# Reshaping a Three-Helix Minibinder for a PTS EIIA Domain

The surface covered here is a mostly helical patch with loops at its edges. Greasy side chains form much of it, while polar and acidic groups offer hydrogen bonds and charge. It belongs to the target, the PTS EIIA type-4 domain-containing protein from Megamonas, whose family relays phosphate during bacterial sugar uptake. The binder is an 83-residue minibinder of three helices, the first two of which make nearly all the contact.

Every structure and every effect on binding described below was computed from models; none has been tested in the laboratory.

Target sequence: MNKFFIKMQNIYGGCKMKFLLITHGNLAEGLLHSAKMLIGELKEVDFISFKETMGNEDLELLITNYINDNQSKELLIFTDILGGTPFNLSTLAAFEKNNIAILYGINLPTFIECYMNKDILTLDKMKKHILENASQTIGISDL

Starting binder sequence: NDDDDDDEDDEKTLRAVESIAAILKLIQALGPGIVDKDSTKLLLRRFRKILKRISKEIPKNEMIKERIKIIQKRIDKLEKILQ

Backbone model:
Amino acid sequence: MNKFFIKMQNIYGGCKMKFLLITHGNLAEGLLHSAKMLIGELKEVDFISFKETMGNEDLELLITNYINDNQSKELLIFTDILGGTPFNLSTLAAFEKNNIAILYGINLPTFIECYMNKDILTLDKMKKHILENASQTIGISDL
Amino acid sequence: NDDDDDDEDDEKTLRAVESIAAILKLIQALGPGIVDKDSTKLLLRRFRKILKRISKEIPKNEMIKERIKIIQKRIDKLEKILQ
Repeated sequence: MNKFFIKMQNIYGGCKMKFLLITHGNLAEGLLHSAKMLIGELKEVDFISFKETMGNEDLELLITNYINDNQSKELLIFTDILGGTPFNLSTLAAFEKNNIAILYGINLPTFIECYMNKDILTLDKMKKHILENASQTIGISDL
Repeated sequence: NDDDDDDEDDEKTLRAVESIAAILKLIQALGPGIVDKDSTKLLLRRFRKILKRISKEIPKNEMIKERIKIIQKRIDKLEKILQ
């Protein structure tokens, strides 16, 4: 059978996924410093610090410019807290864009897990992976 | 075909409407003491504009219209709480 729809579903090619961390204050920079200590040089990872001196318009412009500069790539935006300005403005800037996902409640183990799968998973599979593993990133040790 | 195009547009529209609903549910669960008031009000205003546009552009689907009305009422409630 000479069929053209033999699916090449295992080919994930072309676009690298980019990570953008957006947090209040220095949390993103500190998290990335810790990640570098644990797993070395990070590629295709950027951050924006939402400083007290910034207004909503300042942050919105930075996010919009970043998204516009990366339109051909899948983008995962990590934010610190649900309902915070980084989350709210990222949500507005990314709304209805299929190539962008937004995580809230970033922590170091979640970031590292995402990074280790960055070149393996598509954005859609990454979202499922995050949700499946989120409850394992915070716990109380039973001694 | 008209039927095929209408079904795809309705599907995309419903996904956008349900995305708004999911985000509002998350924000409502946190409450007014945790969310950033100013940027949350901006988010709600933008979602209201999107829903009004959708309601004008897709008059045929009564299920989506009813869903939009429910979500608009949720936005109204959240705006009052953020006052």

In the starting model, binder helix 1 placed Ile20 against target Phe95, and Leu26 and Leu30 against target Leu82. The loop after it ran along target Gly83, Gly84 and Thr85. Binder helix 2 set Ser39 and Thr40 near target Asn88, Leu42 and Leu43 over target Leu92, and Phe47 and Ile50 against target Phe95. Binder Arg53 formed a salt bridge with target Glu96.

Each candidate below altered the template, meaning the best design so far. A candidate predicted to bind better became the next template; otherwise the template stayed as it was.

## 1. Serine 39 to asparagine

This swap near the start of binder helix 2 was predicted to impair binding, so the starting design remained the template. Binder Ser39 had hydrogen-bonded to target Thr85 and Asn88 while resting against both. The model gave no reliable placement for the asparagine, so its contacts cannot be read. Asparagine is also polar but larger, and the likeliest reason for the loss is that this spot has little spare room.

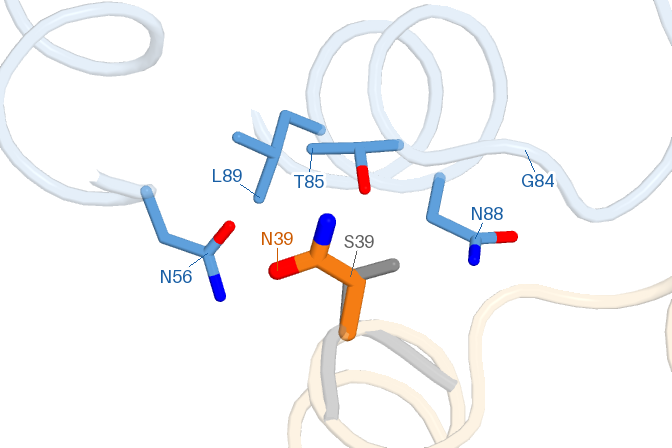
Serine 39 to asparagine on the binder, laid onto the earlier design's pose, with the old side chain gray, the new one orange, and target Asn56, Gly84, Thr85, Asn88 and Leu89 blue. Here and below, any dashes link polar atoms that lie close in one sampled model; the description keeps to bonds found in a majority of the models.

## 2. Leucine 42 to valine

On binder helix 2, this swap left predicted binding about level, and the template was kept. Binder Leu42 had rested on target Leu92. The shorter valine made only light contact with target Leu92 and Asn56, while the neighboring binder Leu43 picked up a contact with target Asn88. Valine is still greasy, which may be why so little was lost.

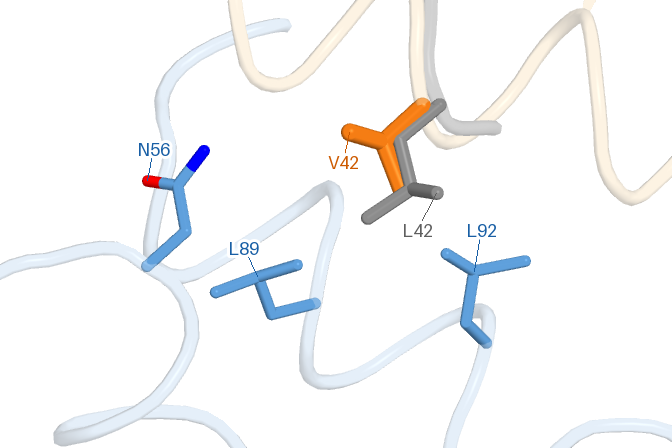
Leucine 42 to valine on the binder, with target Asn56, Leu89 and Leu92.

## 3. Leucine 42 to alanine

The same position was cut back further, and this time the candidate was predicted to impair binding. The template therefore still carried Leu42, with its contact to target Leu92. No trustworthy pose emerged for the alanine. Taken with the valine result, a fair inference is that target Leu92 needs a greasy partner of some size: losing a little bulk was tolerated, losing most of it was not.

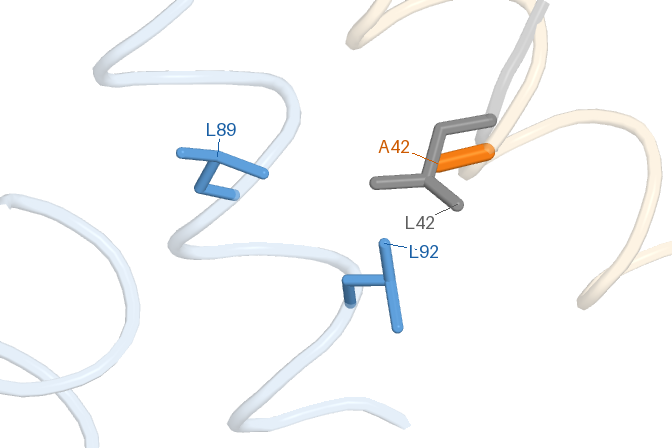
Leucine 42 to alanine on the binder, with target Leu89 and Leu92.

## 4. Leucine 26 to valine

Near the end of binder helix 1, this swap made no clear difference to predicted binding, and the template did not change. Binder Leu26 had sat against target Leu82 and Tyr104. The valine's position was not modeled with confidence, so the fate of those contacts is unclear. Since both side chains are greasy and similar in size, a small effect is unsurprising.

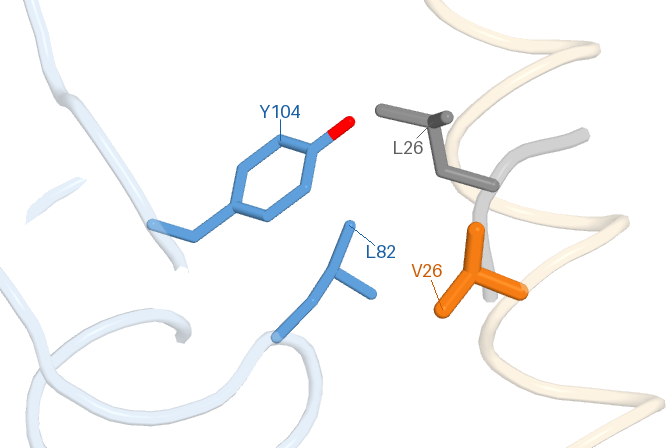
Leucine 26 to valine on the binder, with target Leu82 and Tyr104.

## 5. Aspartate 36 to glutamate

In the loop between binder helices 1 and 2, this swap was predicted to improve binding by a large margin, and it became the new template. Binder Asp36 had hydrogen-bonded to target Thr85, lain against target Gly84, and shared a backbone-to-backbone hydrogen bond with target Gly83.

Glu36 kept all of these. It also reached target His24, with both a hydrogen bond and close contact, and its side chain added a hydrogen bond to the backbone of target Thr85. Elsewhere, binder Ile23 came to rest on target Thr91. The probable reason for the gain is length: glutamate carries the same negative charge on a longer side chain, enough to engage the histidine.

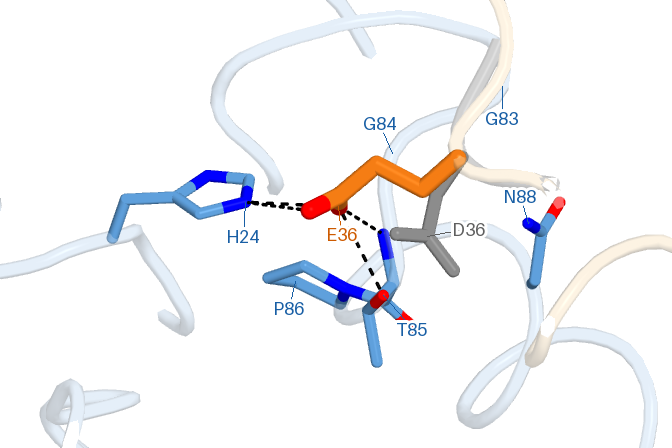
Aspartate 36 to glutamate on the binder, with target His24, Gly83, Gly84, Thr85, Pro86 and Asn88.

## 6. Glutamate 36 to histidine

Made at the same loop position, this swap was predicted to impair binding severely, so Glu36 stayed in the template. At stake were the glutamate's hydrogen bonds to target His24 and Thr85. The model could not place the new histidine dependably, so which of them survived is unknown. One plausible explanation is the loss of the negative charge, which both aspartate and glutamate had supplied here.

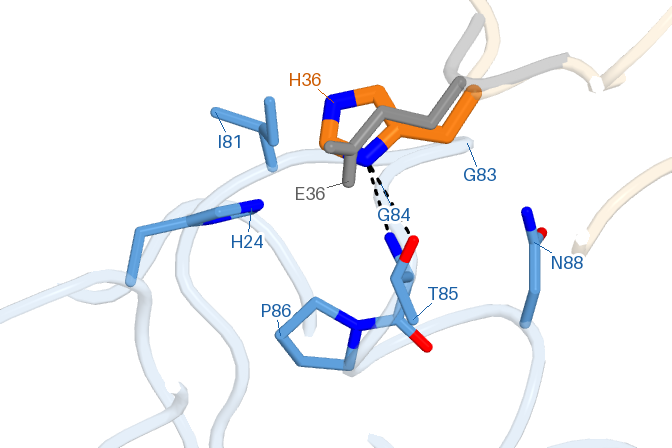
Glutamate 36 to histidine on the binder, with target His24, Ile81, Gly83, Gly84, Thr85, Pro86 and Asn88.

## 7. Threonine 40 to glycine

This swap on binder helix 2 was predicted to leave binding about the same, and the template was retained. Binder Thr40 had hydrogen-bonded to target Asn88; glycine, with no side chain to offer, only grazed it. Nearby contacts shifted as well. Binder Ser39 gained target Leu89 and binder Leu43 gained target Asn88, while binder Val35 lost its contact with target Gly83. These changes may roughly have balanced, which would suggest that the threonine's hydrogen bond counted for little in the prediction.

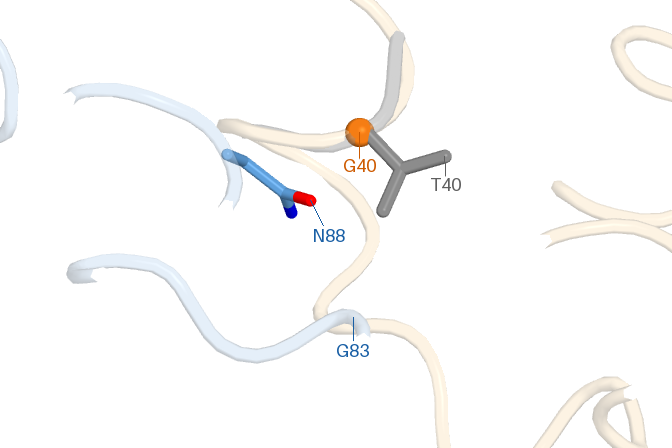
Threonine 40 to glycine on the binder, with target Gly83 and Asn88.

## 8. Serine 39 to leucine

Back beside target Thr85 and Asn88, this candidate was predicted to bind far worse than the template, which kept its serine. Binder Ser39 was still hydrogen-bonding to both target residues. Leucine can form no such bonds through its side chain, and it is much bulkier. Its pose was too uncertain to interpret, but excess size is a reason that would cover the earlier asparagine as well.

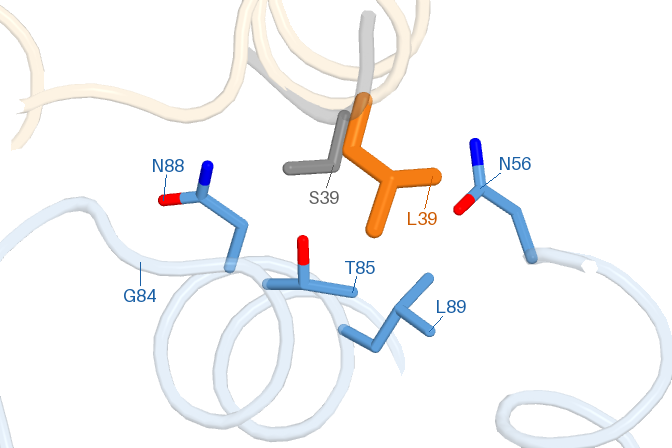
Serine 39 to leucine on the binder, with target Asn56, Gly84, Thr85, Asn88 and Leu89.

## 9. Serine 39 to glutamate

A charged side chain at this position was also predicted to impair binding heavily, and the template again kept Ser39. Glutamate can hydrogen-bond, yet the model found no dependable arrangement for it beside target Thr85 and Asn88. Asparagine, leucine and glutamate differ in polarity and charge, but all are larger than serine. Size is therefore the simplest inference that fits all three.

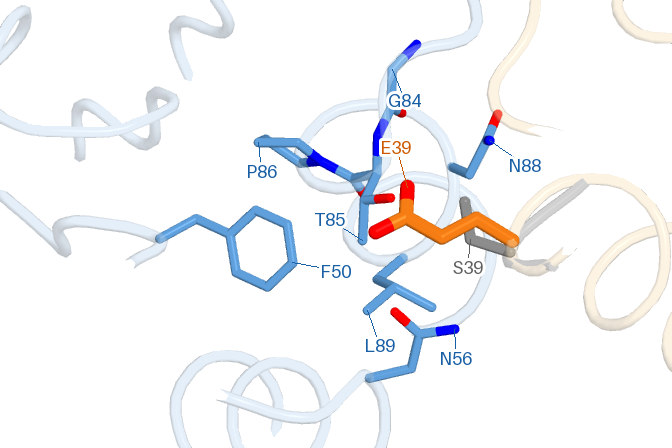
Serine 39 to glutamate on the binder, laid onto the earlier design's pose, with target Phe50, Asn56, Gly84, Thr85, Pro86, Asn88 and Leu89.

## 10. Isoleucine 54 to lysine

Toward the far end of binder helix 2, this swap was predicted to improve binding, and the design carrying it became the template. Binder Ile54 had made no steady contact with the target. Lys54 formed a salt bridge with target Glu96. The likely benefit is plain charge pairing, a positive side chain meeting a negative one where a greasy residue had been idle.

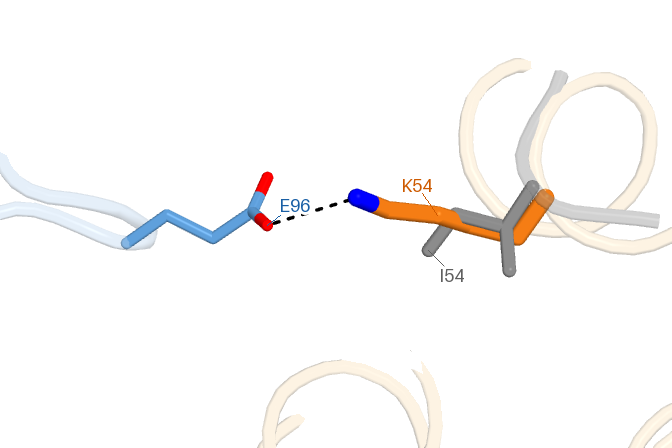
Isoleucine 54 to lysine on the binder, with target Glu96.

## 11. Isoleucine 20 to methionine, with isoleucine 34 to arginine

These two swaps, one on binder helix 1 and one in the loop after it, were made together. The pair was predicted to improve binding, and both were carried into the new template. Met20 kept the contact with target Phe95 that Ile20 had made. Arg34 came only lightly near target Leu82, where Ile34 had made no steady contact. Binder Phe47 also gained a contact with target Leu92. That extra greasy contact may have helped, but the two swaps were never separated, so neither can be given the credit.

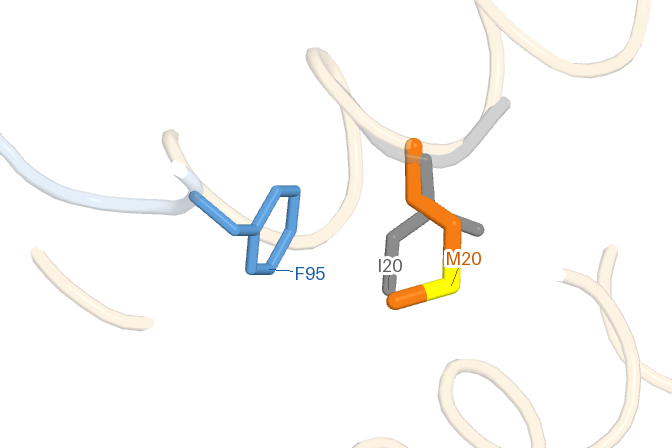
Isoleucine 20 to methionine on the binder, with target Phe95.

## 12. Threonine 40 to glycine, with glutamate 57 to asparagine

This pair on binder helix 2 left predicted binding about where it was, and the template kept Thr40 and Glu57. As before, the glycine gave up the hydrogen bond to target Asn88 and barely met that residue. Position 57 had no steady target contact with either side chain. Binder Ile23 gained target Phe95 and binder Ser39 gained target Leu89, while binder Val35 lost target Gly83. The result again hints that the hydrogen bond from Thr40 is dispensable, although the second swap muddies the comparison.

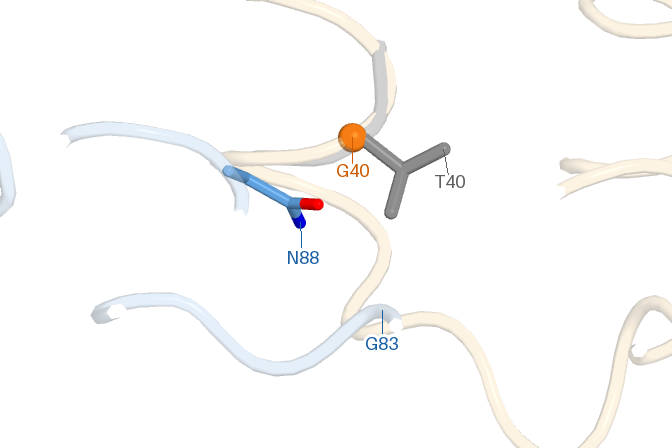
Threonine 40 to glycine on the binder, with target Gly83 and Asn88.

## 13. Alanine 16 to tyrosine

On binder helix 1, this swap was predicted to impair binding, and it was not carried forward. The small Ala16 had touched both target Phe95 and Glu96. Tyr16 kept the contact with target Glu96 but lost the one with target Phe95. An aromatic ring might have been expected to suit a phenylalanine, so the likelier inference is that its bulk fitted poorly here.

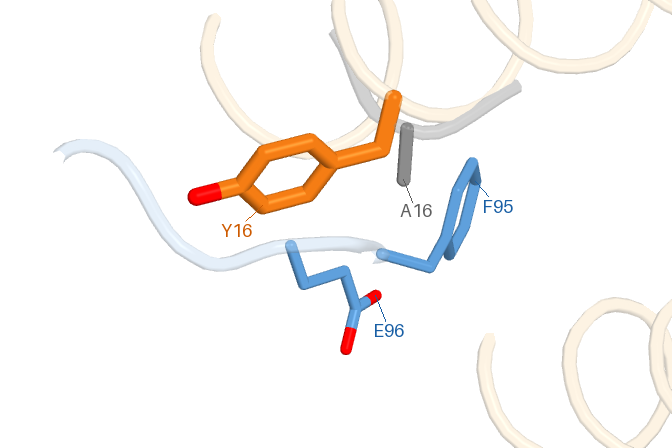
Alanine 16 to tyrosine on the binder, with target Phe95 and Glu96.

## 14. Alanine 16 to arginine

With a long, positively charged side chain at the same position, the candidate was again predicted to bind less well, and Ala16 stayed in the template. Arg16 lay against target Glu96 but, like the tyrosine, lost target Phe95. There were gains elsewhere: binder Ile23 met target Phe95, and binder Arg53 formed a salt bridge with target Glu96. They evidently did not make up the difference. Size is the explanation that fits both replacements.

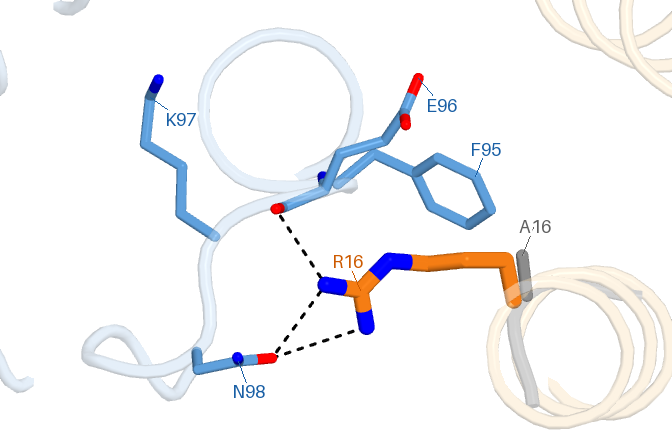
Alanine 16 to arginine on the binder, with target Phe95, Glu96, Lys97 and Asn98.

## 15. Glycine 33 to asparagine

This swap in the loop after binder helix 1 had no appreciable effect on predicted binding, and the template was unchanged. Neither Gly33 nor Asn33 made steady contact with the target. A side chain that stays clear of the interface would be expected to matter little.

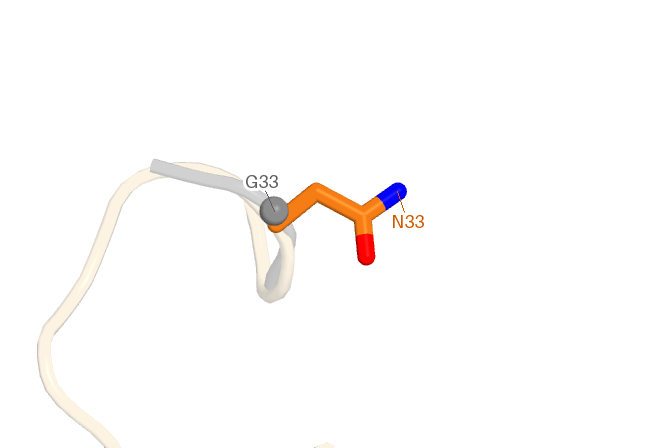
Glycine 33 to asparagine on the binder, with no target residue close enough to be drawn.

## 16. Phenylalanine 47 to glycine

In the middle of binder helix 2, this swap was predicted to impair binding, so the template held on to its phenylalanine. Binder Phe47 had covered target Leu92 and Phe95; Gly47 made no steady contact with either. Binder Ser19 and Ile23 both moved onto target Phe95, but that did not restore what was lost. The natural inference is that a large greasy surface had been removed from a greasy part of the target.

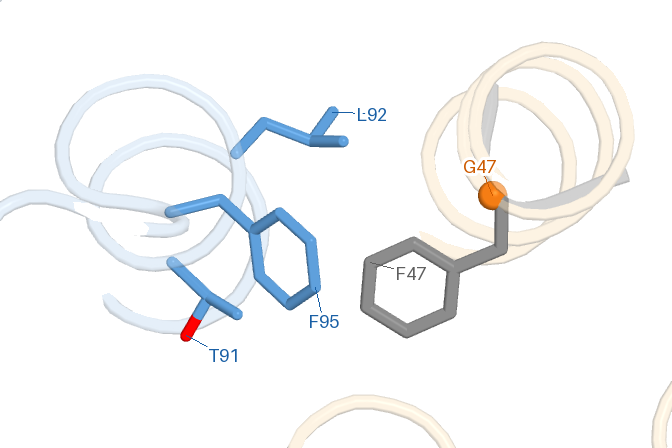
Phenylalanine 47 to glycine on the binder, with target Thr91, Leu92 and Phe95.

## 17. Glycine 31 to proline, with glutamine 72 to isoleucine

One of these swaps fell in the loop after binder helix 1 and the other on binder helix 3. Together they were predicted to leave binding essentially unchanged, and neither was adopted. All four side chains, old and new, lacked steady contact with the target, which agrees with the flat result. Because the swaps came as a pair, small opposing effects cannot be ruled out.

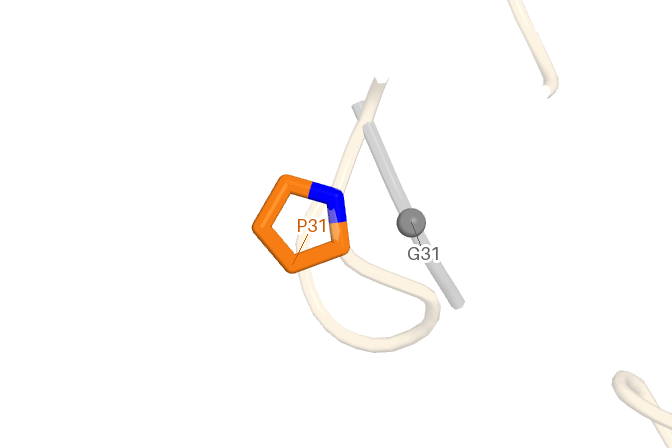
Glycine 31 to proline on the binder, with no target residue close enough to be drawn.

## The final design

The best design overall was the template set by candidate 11. It carried glutamate at 36, lysine at 54, methionine at 20 and arginine at 34, and it was predicted to bind far better than the starting design.

Final binder sequence: NDDDDDDEDDEKTLRAVESMAAILKLIQALGPGRVEKDSTKLLLRRFRKILKRKSKEIPKNEMIKERIKIIQKRIDKLEKILQ

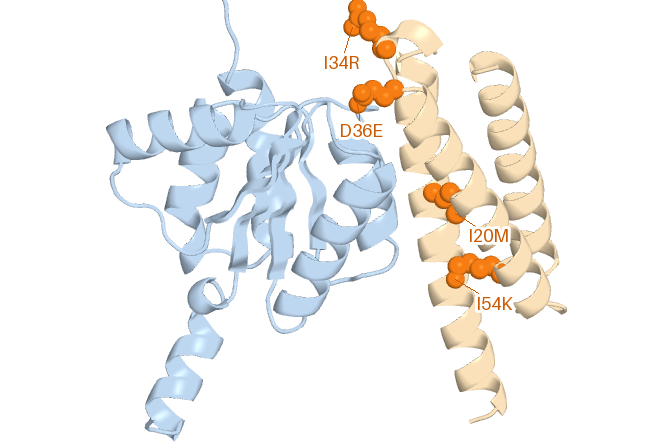
The whole final complex, with the target pale blue, the binder pale orange, and the side chains that differ from the start shown as orange spheres.

## What this target wants from a binder

The predictions favored an acidic side chain at binder position 36, by the loop of target Gly83 and Gly84. Glutamate, long enough to engage target His24 as well as Thr85, was strongly preferred to aspartate, and histidine fared very badly. Beside target Thr85 and Asn88, position 39 favored small, polar serine; all three larger replacements were predicted to do worse. The neighboring Thr40 appeared replaceable.

Over target Leu92 and Phe95, greasy bulk was favored. Phe47 should not be stripped away, and position 42 accepted leucine or valine but not alanine. Position 26 likewise accepted leucine or valine near target Leu82 and Tyr104. Position 16 is the exception, since small alanine was preferred to tyrosine and arginine beside target Phe95 and Glu96.

Target Glu96 favored a positive partner, supplied by Lys54. Methionine 20 and arginine 34 are worth keeping as a pair, though their separate worth is unknown. Swaps at positions without steady target contact gave mixed results: lysine 54 helped by creating a contact, while those that created none changed little. The main things to avoid, on these predictions, are crowding positions 16 and 39, removing the acid at 36, and hollowing out the greasy center of helix 2.